Client: What is the target, and where does the binder sit?

Consultant: It is a bacterial gluconokinase, an enzyme that phosphorylates gluconate. The site is a pair of alanine-rich helical stretches and the loop joining them.

Client: The target sequence is MHRTAPLIVVMGVSAVGKSTIGLGIADRLGVPFRDADDLHPAANVAKMRAGTPLDDDDRWPWLDIVGLELQAAAAASGLVIACSALRRAYRDRLRAQAPTVEFVHLHADDAVLAARAAGRNGHFMPPSLLASQLATLEPLGADELGVLVDVDASIEAIVDHAVVGLTERGVDRA

The starting design, a 76-residue minibinder, is PSEELAIATLLLIKAVRLAKRMRYGLPVDLEEIARLKRMMREKLERGSGGSSAFDEFRAEYEEAIREFEEYERRNQ

Structure prediction before any mutation:
């Protein structure tokens, strides 16, 4: 069986540790890591600096850039990219550009996430931001390529669970 | 302390999710509406005692309570 270059999106709300876990996964798979937040067009960056929330019209060009990164990586060694990808429609947009992409949905119980947002075990984040993200989140569907990983564990355990789940689906190191 | 902030955060998460269900016409439990309103009001009363730890919740809790009460009026 031929293996394709691994294309992995690490998704979830801000409190799940997408970048830390994504770096760990990328190291295990032997591929580069990117953070999708670094790929926003200048217009989005300006809007966010002014304190204005992004809408979907702002997100589509950004998701297209993320999709192009995944597409280019498919022709190279692969990629792990951290991207919240909270709605199914966002994930569909990425799959249109990179059909073999798989999602690692990092999740935890609301109580665990609330404790993290309050400053325990990590960076403080505004509670209203977490609440909004959780209300927006459409969990990874059973028909979507990917794995679900509970983040109420050590970083090493979370990375191990993600890599095992991806390997069981036929994703190997590049 | 951070435990009280975490509890208040969890209450806000529950309130925002219930409000979203109301907006999309999904089933909601009227007893849960009443319970969450009571709990949010309790946190607002603690904040009125001068604690800055929960000032950031005031606007969000007040908006959620208003939305719950509007829903209750429409569904009498």
């Amino acid at each position: 069986m031929h293996r394709t270059a691994p294309l992995i999106v690490v998704m979830g709300v801000s409190a799940v540790g997408k970048s830390t876990i994504g770096l760990g996964i990328a190291d295990r798979l032997g591929v580069p890591f990117r953070d999708a937040d670094d790929l926003h067009p200048a217009a989005n960056v300006a809007k966010m600096r002014a304190g204005t929330p992004l809408d979907d019209d702002d997100r589509w060009p950004w998701l297209d850039i993320v999709g192009l990164e995944l597409q280019a990586a498919a022709a190279a060694s692969g990629l792990v990219i951290a991207c919240s990808a909270l709605r199914r429609a966002y994930r569909d947009r990425l799959r249109a550009q990179a059909p073999t992409v798989e999602f690692v949905h990092l999740h935890a119980d609301d109580a665990v996430l609330a404790a993290r947002a309050a400053g325990r075990n990590g960076h403080f984040m505004p509670p209203s931001l977490l609440a909004s993200q959780l209300a927006t989140l459409e969990p990874l569907g059973a028909d979507e390529l990917g794995v679900l990983v509970d983040v109420d564990a050590s970083i090493e355990a979370i990375v191990d669970h993600a890599v095992v789940g991806l390997t069981e689906r036929g994703v190997d190191r590049a | 302390p951070s435990e009280e902030l975490a509890i208040a955060t969890l209450l806000l998460i529950k309130a925002v999710r219930l409000a979203k269900r109301m907006r999309y016409g999904l089933p909601v439990d009227l007893e849960e509406i009443a319970r969450l309103k009571r709990m949010m009001r309790e946190k607002l009363e603690r904040g009125s005692g001068g604690s800055s730890a929960f000032d950031e919740f005031r606007a969000e809790y007040e908006e959620a309570i208003r939305e719950f009460e509007e829903y209750e009026r429409r569904n009498q």

Consultant: Every residue we discuss above 100 is the target's, and the rest are the binder's. All structures and binding effects here are computed, not measured.

Client: Round one is I7→Y/T9→S/R17→M/R21→K, in helix 1. T9 rests against A114 and P127, R17 forms a salt bridge with D110, and the other two make no lasting contact.

Consultant: Predicted affinity is lower, and no reliable pose emerges. Removing a methyl group at 9 or the charge at 17 could contribute, but the four mutations cannot be separated. The starting design remains the current lead.

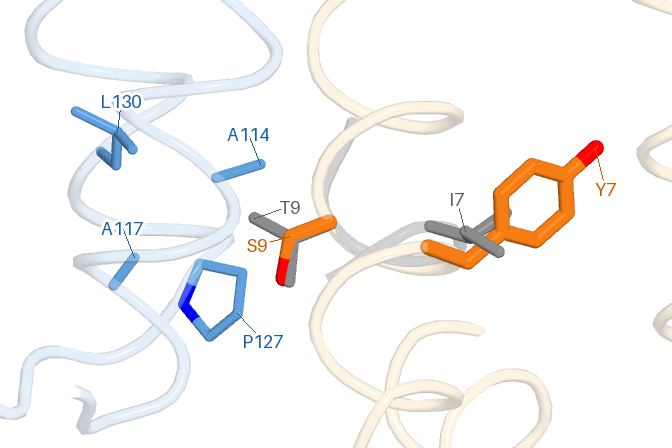
T9→S and I7→Y near A114, A117, P127 and L130, with old side chains gray, new ones orange and target residues blue. The close-ups each come from a single predicted structure, whose polar contacts are dashed; a bond that most other predictions lack is treated as absent in the text.

Client: What about L12→R? That helix 1 leucine lies against S128 and A131.

Consultant: It underperforms badly in silico, with no trustworthy placement. A long, charged side chain probably suits this close contact with small residues poorly.

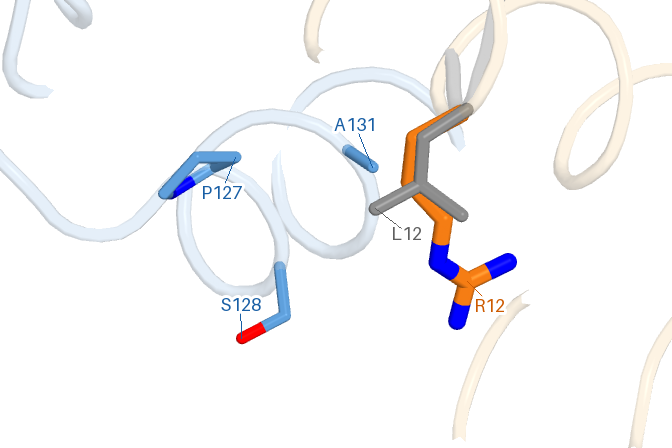
L12→R, laid onto the earlier pose, beside P127, S128 and A131.

Client: And L5→E, where helix 1 meets A118?

Consultant: Predicted affinity is about unchanged, so L5 stays. The glutamate only grazes A118, while the binder's E56 picks up a hydrogen bond to S128. This leucine contact seems to matter little at this stage.

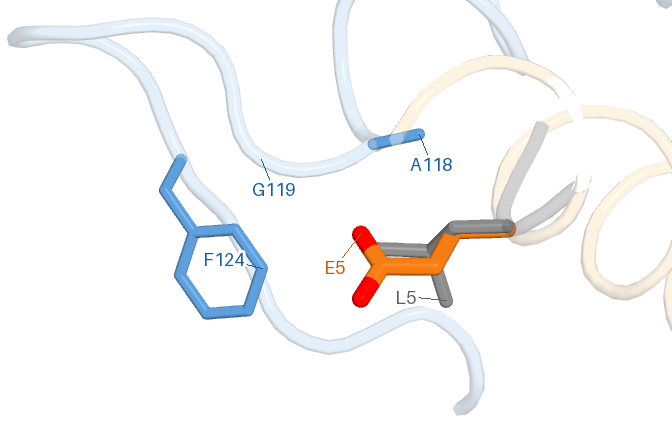
L5→E near A118, G119 and F124.

Client: F57→V is in helix 3, where the phenylalanine leans on P127.

Consultant: It outperforms the start by a wide margin in silico and becomes the current lead. Valine still touches P127, A53 now meets F124, and E56 hydrogen-bonds to S128, although L12 loses S128. The smaller side chain may let helix 3 settle differently in this design.

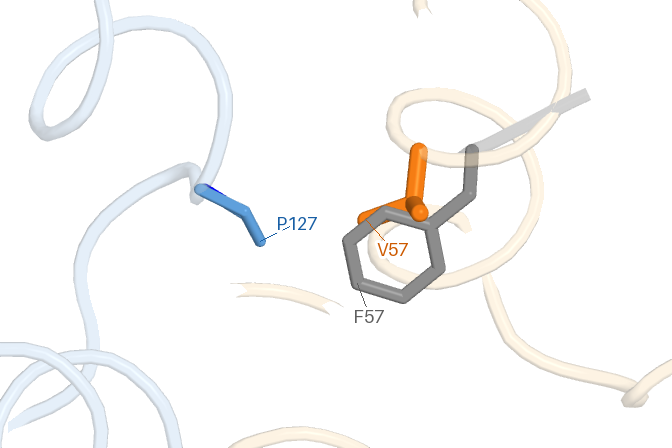
F57→V beside P127.

Client: How does S2→Q fare? That serine, at the start of helix 1, just brushes A118.

Consultant: The two designs are level in silico, and the mutation is not kept. Glutamine reaches G119 in the loop, but that peripheral contact apparently adds little.

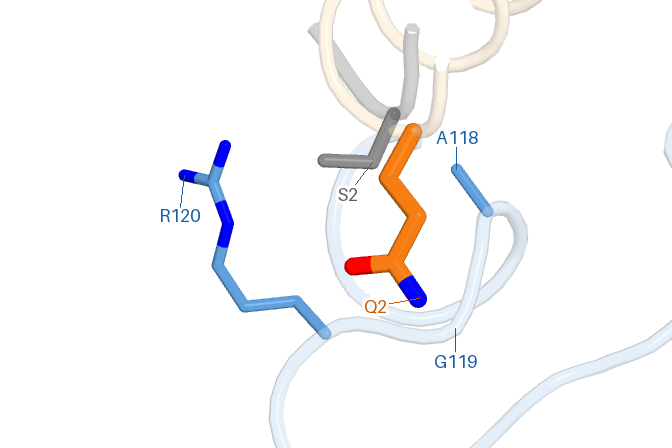
S2→Q near A118, G119 and R120.

Client: Then E56→D, shortening the helix 3 residue that hydrogen-bonds to S128?

Consultant: Predicted affinity is higher, making this the current lead. Aspartate sits against P127 and S128 and hydrogen-bonds to both the serine's side chain and its backbone. The shorter reach likely suits the start of that target helix, where backbone NH groups are available to a carboxylate.

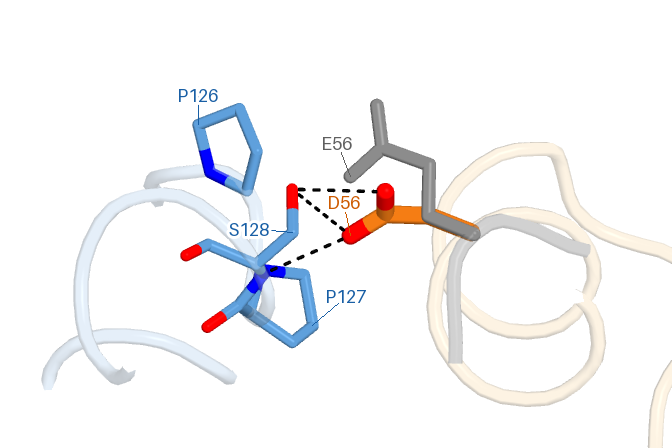
E56→D with P126, P127 and S128.

Client: What does L12→F do? The leucine now contacts P127 and A131.

Consultant: Predicted affinity is much lower. Phenylalanine keeps A131 but loses P127. Together with the arginine result, this suggests a space that fits leucine and rejects larger side chains, even nonpolar ones.

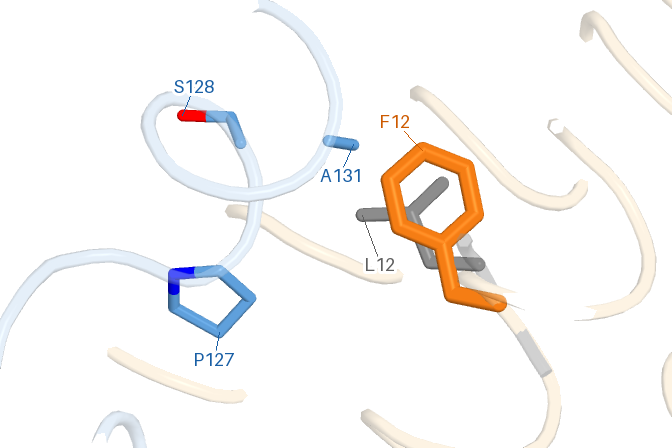
L12→F with P127, S128 and A131.

Client: I13→A changes a helix 1 residue touching D110, L130, A131 and L134.

Consultant: In silico it underperforms heavily, and the complex cannot be placed with confidence. Isoleucine spans both target helices, so trimming it probably leaves a hollow in the middle of the interface. I13 stays.

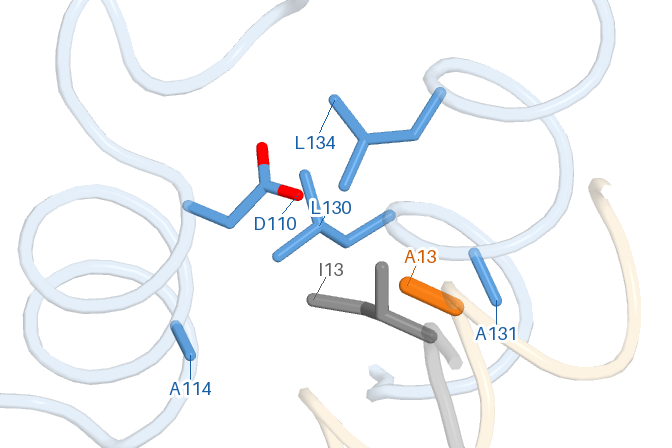
I13→A among D110, A114, L130, A131 and L134.

Client: And T9→F, at the threonine between A114 and P127?

Consultant: This variant outperforms the current lead in silico and replaces it. The ring keeps both partners and adds A117, A118, F124 and L130. L10 and I13 gain A114, and I13 also gains L113, while A6 loses A115, L10 loses A111 and L12 loses A131. The ring appears to fill a nonpolar pocket that threonine left largely empty.

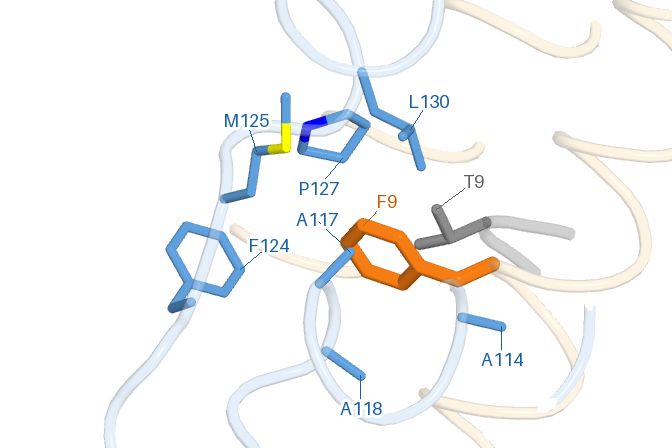
T9→F among A114, A117, A118, F124, P127 and L130.

Client: What about R17→Q? The arginine lies against D110 and forms a salt bridge with it.

Consultant: Predicted affinity hardly moves, and R17 is retained. Glutamine hydrogen-bonds to D110 instead, so a neutral polar partner seems sufficient here.

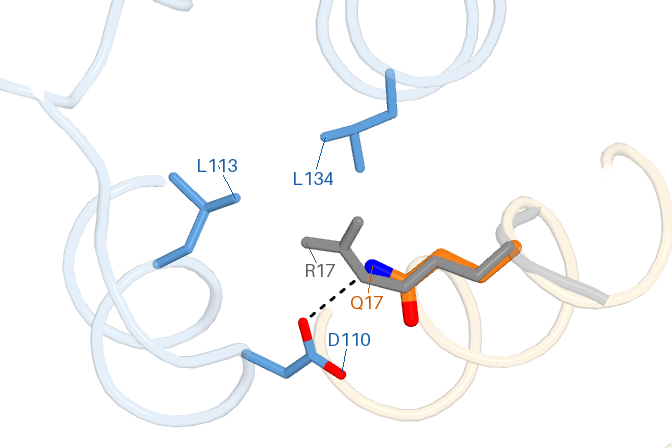
R17→Q near D110, L113 and L134.

Client: Next is S2→Q/A6→V/L30→F/V57→F. S2 and helix 2's L30 have no stable target contact, A6 skims A114, A115 and A118, and V57 touches P127.

Consultant: Predicted affinity is higher, and all four carry forward in the current lead. Q2 hydrogen-bonds to the G119 backbone, V6 nestles against A114 and A115, F57 touches P127, and F30 stays off the target. L5 gains F124, and L12 and E60 gain A131, while K14 loses its packing against D110 and E60 loses P127.

Better coverage of the alanines by V6 is plausible, but no single mutation can be credited. Phenylalanine's return at 57 suggests that the earlier benefit of valine depends on context, or is outweighed here.

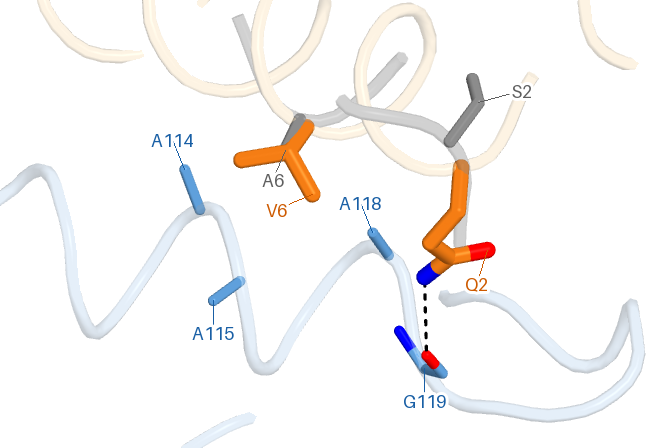
A6→V and S2→Q with A114, A115, A118 and G119.

Client: Y24→A removes a helix 1 tyrosine with no consistent target contact. What happens?

Consultant: It ties with the current lead in silico and is not adopted. Alanine makes no contact either, as expected for a position outside the interface.

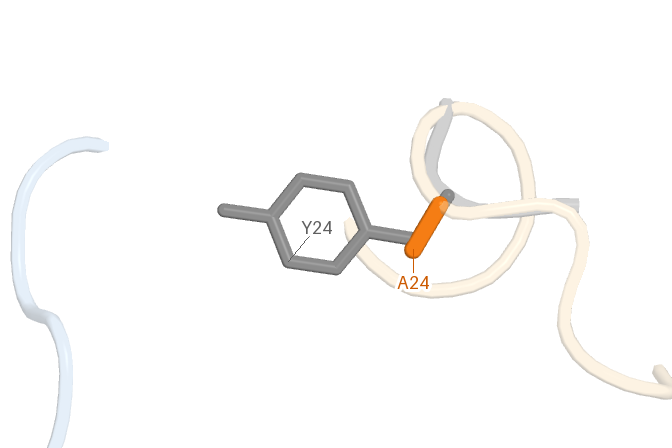
Y24→A, with no target residue close enough to draw.

Client: Consider L5→V/F9→E/V16→E/R17→Q. L5 touches A118 and F124, F9 occupies its pocket, V16 meets A131, L134 and A135, and R17 pairs with D110.

Consultant: Predicted affinity is far lower, with no dependable pose. Placing carboxylates against nonpolar surface at 9 and 16 is the likeliest cause, since R17→Q was tolerated alone earlier. The individual effects remain unresolved.

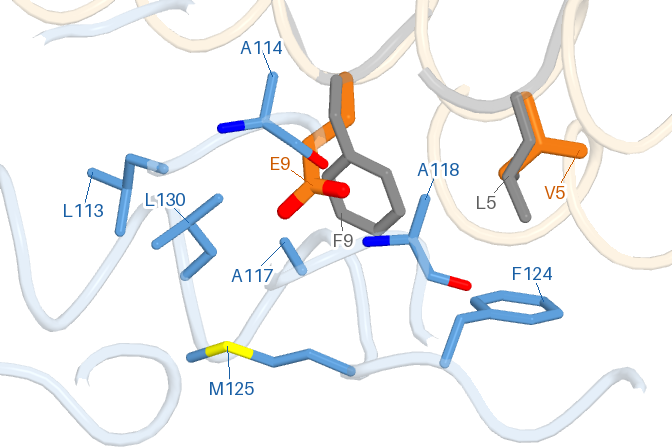
F9→E and L5→V, laid onto the earlier pose, near A114, A117, A118, F124 and L130.

Client: How about K14→A/R23→M/D56→N/E60→L? In helix 1, K14 forms a salt bridge with D110 and R23 grazes A135. In helix 3, D56 touches P127, and E60 touches S128 and A131.

Consultant: The combination underperforms markedly in silico and is dropped. A14 and M23 have no lasting contacts, N56 keeps P127, and L60 lies against P127 and S128. Q2 also loses its hydrogen bond to G119. The missing salt bridge or the lost acids near S128 may be responsible, but neither is isolated.

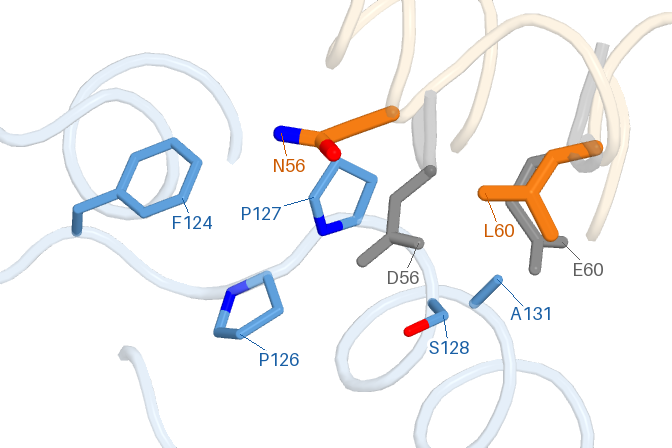
E60→L and D56→N near F124, P126, P127, S128 and A131.

Client: And A53→I, where helix 3 touches F124?

Consultant: Predicted affinity is essentially the same, so A53 stays. Isoleucine loses the target contact, while E60 regains P127. The extra bulk seems to find nothing to fill.

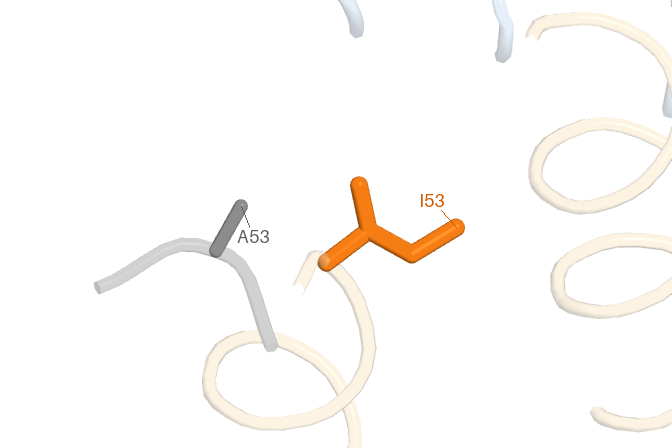
A53→I, with the old binder laid onto the new pose and no target residue close enough to draw.

Client: Which design is best overall?

Consultant: The one from round eleven, which differs from the start by S2→Q/A6→V/T9→F/L30→F/E56→D. Its predicted affinity is much higher than the start's, and its interface is modelled with confidence.

Its sequence is PQEELVIAFLLLIKAVRLAKRMRYGLPVDFEEIARLKRMMREKLERGSGGSSAFDDFRAEYEEAIREFEEYERRNQ

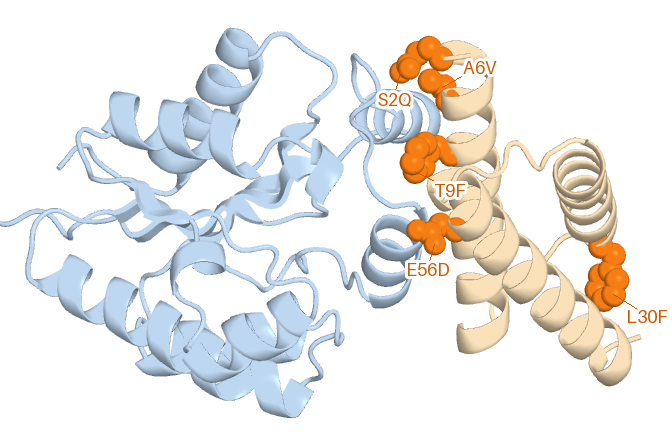
The final complex, with the target pale blue, the binder pale orange and side chains that differ from the start as orange spheres.

Client: So what does this target want from a binder?

Consultant: The predictions favor a nonpolar face on helix 1: phenylalanine at 9 in the pocket by F124 and L130, leucine at 12 against P127 and A131, and isoleucine at 13 between the target helices. L5, V6, L10 and V16 extend that face.

Polar residues line the edge. K14 and R17 pair with D110, though glutamine also serves at 17, and K20 hydrogen-bonds to the backbone of L134 and L137. On helix 3, aspartate is favored over glutamate at 56, although its S128 hydrogen bonds do not persist in the final model. Position 57 covers P127 with valine or phenylalanine, depending on context.

The predictions argue against enlarging 12 or shrinking 13 and, less directly, against acids at 9 and 16 or stripping several edge charges together. Single mutations at 2, 5, 24 and 53 make little predicted difference.